# Mutations in an antibody Fv directed at a phage gp6-like head-tail connector protein

The target is the phage gp6-like head-tail connector protein from Hyphomicrobiales.

Target sequence: MALVTVDQVNLALRLELVDADERIPDIELKISQAEDAVIDYLKKPDHGWDQTTVPGRVSAAILLVIQSLLDVADTGGLLPGLGSGDPKNPVVALLYRLRDPAIA

Starting Fv, numbered sequentially along each chain: VH: QVQLVQSGGEVKKPGASVKVSCKASGYSDDLYHLSWVRQAPGQGLEWMGWILSLIGKTKYAQKVQGRVSMTIDTHTSTANMELRSLRSDDTAVYYCAKEEVPLPSSPGDYGTHVWGQGTTVTVSS VL: DVVMTQSPLSLPVTLGQPASISCRSSQSVPEYRGTVSLSWFQQRPGQSPRRLIYKASNRDSGVPDRFSGSGSGTDFTLKISRVEAEDVGVYYCMQLHGSPETFGGGTKVEIK

Every structure and effect reported here rests on computational prediction of the interface, not on measurement.

## Candidate 1

Heavy-chain I55V + L103M accompanies light-chain G98R. Originally, Ile55 contacts target Leu63 and Leu64, Leu103 contacts target Ser59 and Leu63, and Gly98 grazes target Glu16. The set is predicted to be neutral for binding, so the starting design remains the current lead. Arg98 gains a salt bridge to target Glu16, perhaps offset by both heavy-chain positions leaving Leu63.

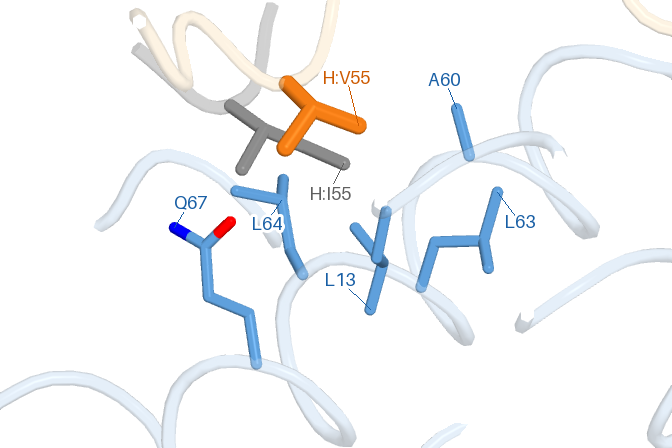
Heavy-chain I55V near target Leu63 and Leu64, with the old side chain gray, the new one orange and target residues blue. Only one of the repeated predictions is pictured each time, with dashes for its possible hydrogen bonds; the discussion ignores those that don't recur across predictions.

## Candidate 2

Heavy-chain L54Q + I55K and light-chain E101L alter residues touching target Leu94, Leu63/Leu64 and Arg14, respectively. Predicted binding is weaker. Gln54 meets target Leu64, Lys55 finds no stable partner, and Leu101 cannot keep the salt bridge to target Arg14. Losing both hydrophobic packing and charge pairing is the likely cost.

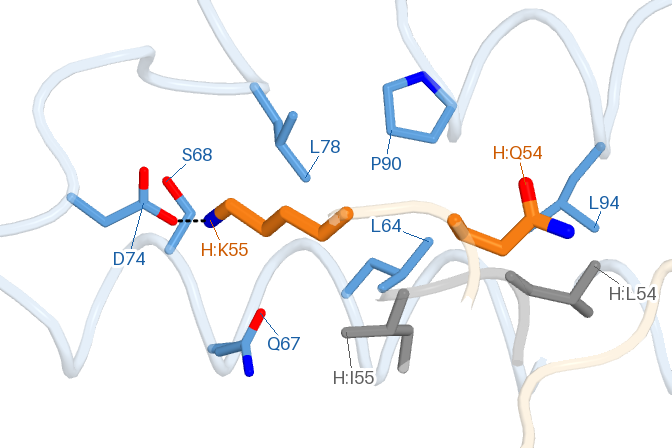
Heavy-chain L54Q + I55K near target Leu64, Gln67 and Leu94.

## Candidate 3

Heavy-chain H33N + I55Q + L103H replaces a histidine hydrogen-bonded to target Ala12 and Arg14, and two aliphatic residues against target Leu63. In modelled binding, this is a step backward from the current lead. Asn33 keeps only the Ala12 backbone bond, Gln55 contacts target Leu64 and Gln67, and His103 hardly engages. Polar side chains probably suit this leucine patch poorly.

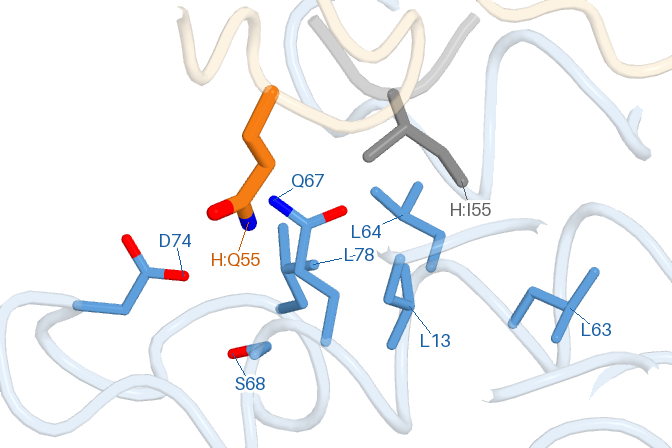
Heavy-chain I55Q near target Leu63, Leu64 and Gln67.

## Candidate 4

Heavy-chain H33R joins light-chain E31M + H97T. His33 bonds to target Ala12 and Arg14, Glu31 lies near target Asp19, and His97 rests against target Glu16. With these mutations, the Fv is expected to bind worse. Arg33 bonds to the target backbone but sits beside the positive Arg14, while Thr97 loosens the Glu16 contact. These costs may outweigh relieving the repulsion with Asp19.

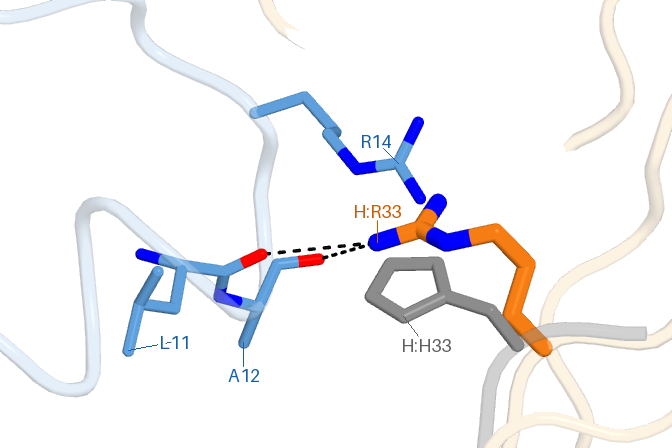
Heavy-chain H33R near target Leu11, Ala12 and Arg14.

## Candidate 5

Heavy-chain H33M and light-chain L96Y change two neighbors of target Arg14, the first hydrogen-bonded to it and the second peripheral. Computed affinity roughly holds steady, and neither is kept. Met33 lies against Arg14 without hydrogen bonding, while Tyr96 adds a backbone hydrogen bond to that arginine, possibly compensating.

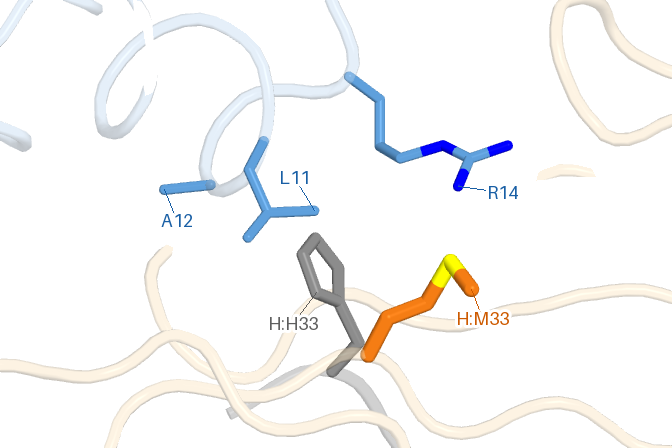
Heavy-chain H33M near target Ala12 and Arg14.

## Candidate 6

Heavy-chain P104K, at the interface edge, accompanies light-chain Y32T + E101S. Tyr32 hydrogen-bonds to target Asp7 and covers Leu17 and Val18; Glu101 pairs with target Arg14. The combination is predicted to be detrimental to binding. Lys104 reaches target Pro55, but Thr32 retains only Leu17 and the Arg14 salt bridge disappears, two plausible causes.

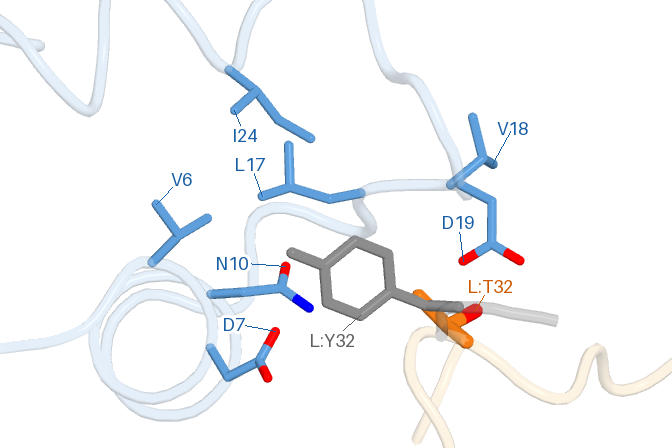
Light-chain Y32T near target Asp7, Leu17 and Val18.

## Candidate 7

Heavy-chain D29W and light-chain Y32H replace the salt-bridge partner of target Arg57 and the ring over target Asp7, Leu17 and Val18. Modelled binding is weaker. Trp29 touches Arg57 without balancing its charge, and the smaller His32 keeps the Asp7 bond but loses Val18. Either loss could be responsible.

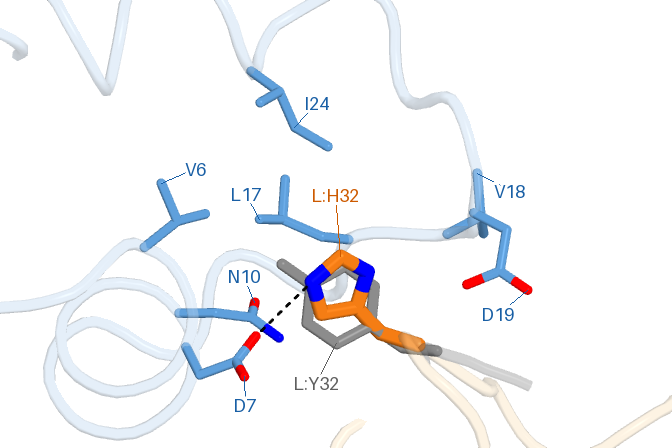
Light-chain Y32H near target Asp7, Leu17 and Val18.

## Candidate 8

Heavy-chain L31G + H33F comes with light-chain Y32W. Leu31 skims target Ala12 and Leu63, His33 bonds to target Ala12 and Arg14, and Tyr32 to target Asp7. Predicted binding falls behind the current lead. Trp32 keeps its hydrogen bond and adds target Val6 and Ile24, so the cost may lie in the heavy chain, where Phe33 forms no hydrogen bonds and Gly31 and Ile55 lose contact.

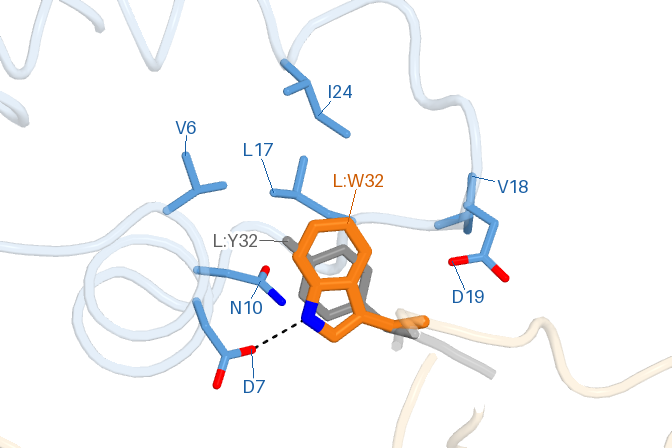
Light-chain Y32W near target Val6, Asp7 and Ile24.

## Candidate 9

Heavy-chain K57L + L103F joins light-chain Y32F. Lys57 bonds to the target Leu13 backbone, Leu103 contacts target Ser59 and Leu63, and Tyr32 bonds to target Asp7. This Fv is expected to bind about equally well and is not carried forward. Phe103 adds target Val4 and Gln8, and Phe32 adds target Val6, Asn10 and Ile24. Broader packing may balance the lost hydrogen bonds.

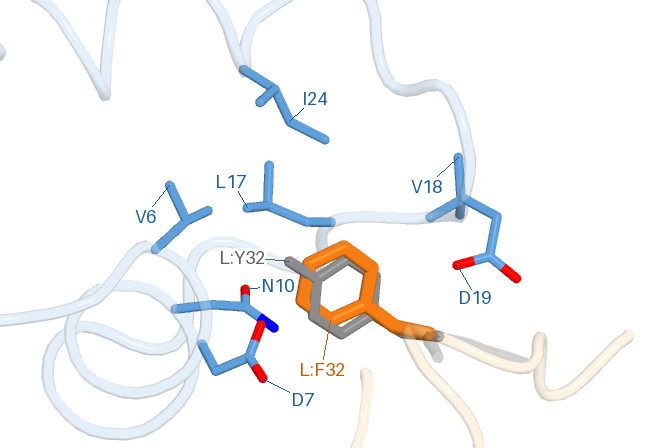
Light-chain Y32F near target Val6, Asn10 and Ile24.

## Candidate 10

Heavy-chain L31W + P104Y enlarges two residues that only brush the target, near its Ala12 and Gln8, respectively. Predicted affinity is essentially unchanged, and the current lead stays. Trp31 bonds to the target Ala12 backbone and spreads over Ala60, Leu63 and Leu64; Tyr104 bonds to target Gly56. Contacts lost by heavy-chain His33, Leu54 and Ile55 may cancel these gains.

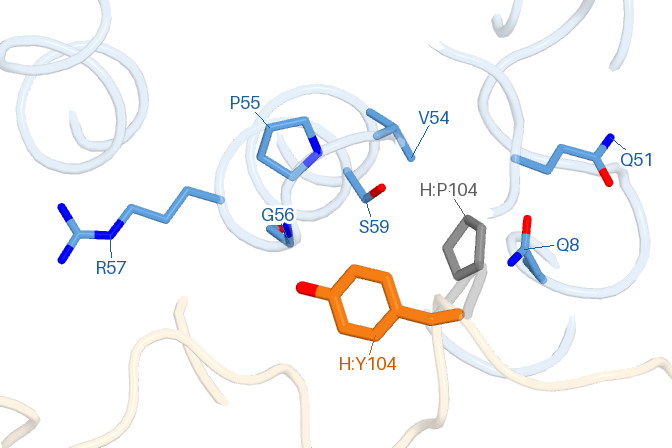
Heavy-chain P104Y near target Pro55 and Gly56.

## Candidate 11

Light-chain P30L + G98S changes a proline resting on target Val18 and a glycine grazing target Glu16. The pair is predicted to harm binding. Leu30 has no lasting contact, Ser98 stays marginal, and light-chain Tyr32 gains packing but loses its bond to target Asp7. Proline may help hold CDR-L1 in shape.

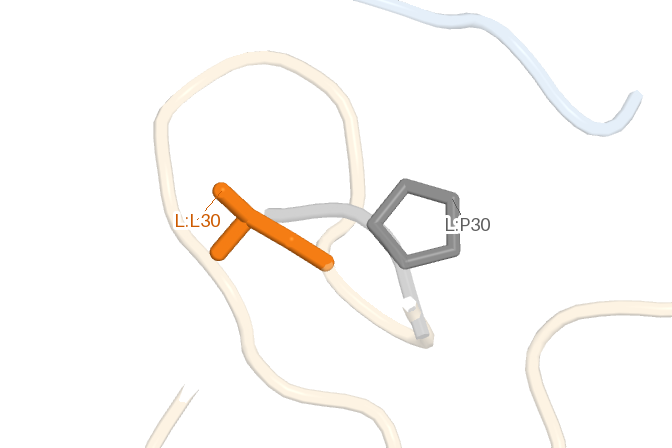
Light-chain P30L, with the old binder overlaid on the new pose and no target residue near enough to draw.

## Candidate 12

Heavy-chain I55L and light-chain Y32Q alter the contacts with target Leu63/Leu64 and Asp7/Leu17/Val18, respectively. Computed binding is weaker. Leu55 trades target Leu63 for Gln67, and Gln32 retains only Val18. A flexible amide probably cannot replace the aromatic surface, even with a new salt bridge from heavy-chain Lys59 to target Glu16.

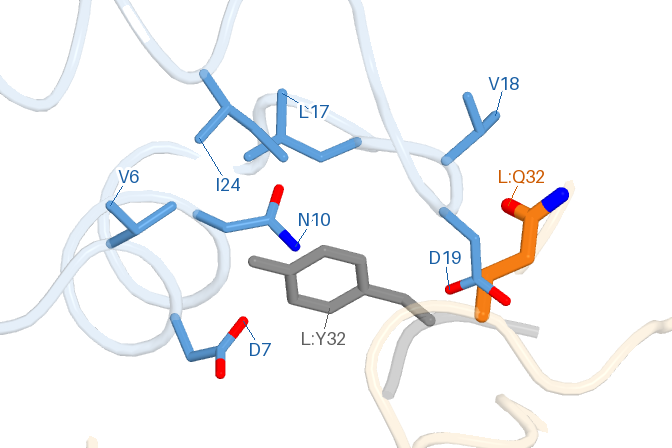
Light-chain Y32Q near target Asp7, Leu17 and Val18.

## Candidate 13

In heavy-chain L31I + I55V + S105P, Ile55 starts against target Leu63 and Leu64, while Leu31 and Ser105 scarcely reach the target. Predicted binding improves on the current lead, and all three mutations are carried forward. Ile31, Val55 and Pro105 meet target Ala60, Gln67 and Gln8, respectively. Proline may steady CDR-H3 while isoleucine fits the target helix more closely, but no mutation is isolated, and I55V also appears in the neutral candidate 1.

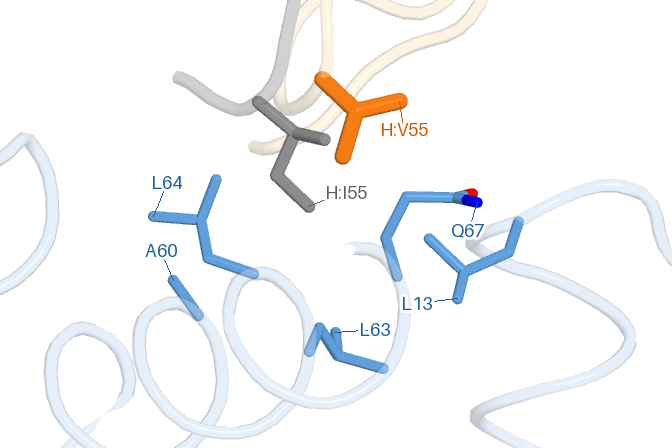
Heavy-chain I55V near target Ala60, Leu64 and Gln67.

## Candidate 14

Heavy-chain L54M + L103F replaces two leucines, the first now against target Ala60, Leu63 and Leu64, the second against target Ser59 and Leu63. The resulting Fv is expected to bind better and becomes the current lead. Met54 spans target Arg57, Ala60 and Leu94, while Phe103 adds target Val4 and Gln8. Wider nonpolar coverage probably helps, though credit cannot be divided, and L103F makes the same contacts in the neutral candidate 9.

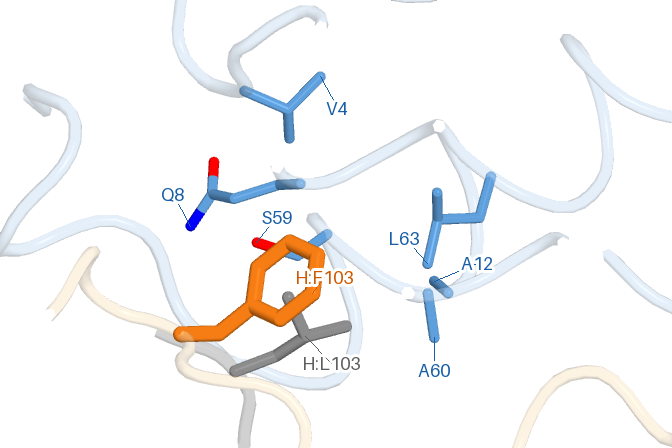
Heavy-chain L103F near target Val4, Gln8, Ser59 and Leu63.

## Candidate 15

Heavy-chain P102F + P105D replaces two CDR-H3 prolines. Both engage target Gln8, Pro102 through a backbone hydrogen bond while also touching target Leu11. Predicted affinity declines, and the pair is dropped. Phe102 takes target Val4, Gln8 and Ser59 from heavy-chain Phe103, and Asp105 has no stable contact. The adjacent rings appear to compete for one site.

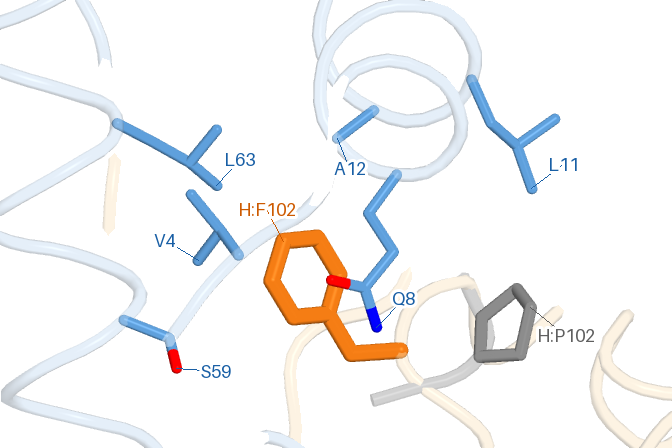
Heavy-chain P102F near target Val4, Gln8 and Leu11.

## Final design and target preferences

Candidate 14 is predicted to be the best overall, carrying heavy-chain L31I + L54M + I55V + L103F + S105P and an unchanged light chain.

Final sequence: VH: QVQLVQSGGEVKKPGASVKVSCKASGYSDDIYHLSWVRQAPGQGLEWMGWILSMVGKTKYAQKVQGRVSMTIDTHTSTANMELRSLRSDDTAVYYCAKEEVPFPPSPGDYGTHVWGQGTTVTVSS VL: DVVMTQSPLSLPVTLGQPASISCRSSQSVPEYRGTVSLSWFQQRPGQSPRRLIYKASNRDSGVPDRFSGSGSGTDFTLKISRVEAEDVGVYYCMQLHGSPETFGGGTKVEIK

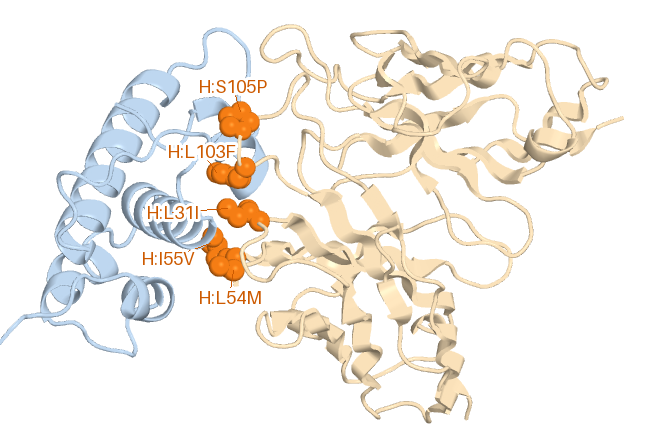
The final complex, with the target pale blue, the binder pale orange and mutated side chains as orange spheres.

The predictions favor nonpolar coverage of the target surface around Ala60, Leu63 and Leu64 by heavy-chain Ile31, Met54 and Val55. They also favor heavy-chain Phe103 reaching toward target Val4, with heavy-chain Pro102 and Pro105 beside target Gln8. Target Arg14 is well served by heavy-chain His33 and Trp50 and the acidic light-chain Glu101, while heavy-chain Asp29 and light-chain Arg33 pair with target Arg57 and Asp7. The target loop at Leu17 and Val18 suits light-chain Pro30 and Tyr32, or possibly Phe32.

Because mutations come in groups, these preferences are inferences. On that basis, the predictions disfavor polar residues against the leucine patch, positive charge beside target Arg14, loss of existing salt bridges, small or nonaromatic residues at light-chain position 32, and a competing ring at heavy-chain position 102.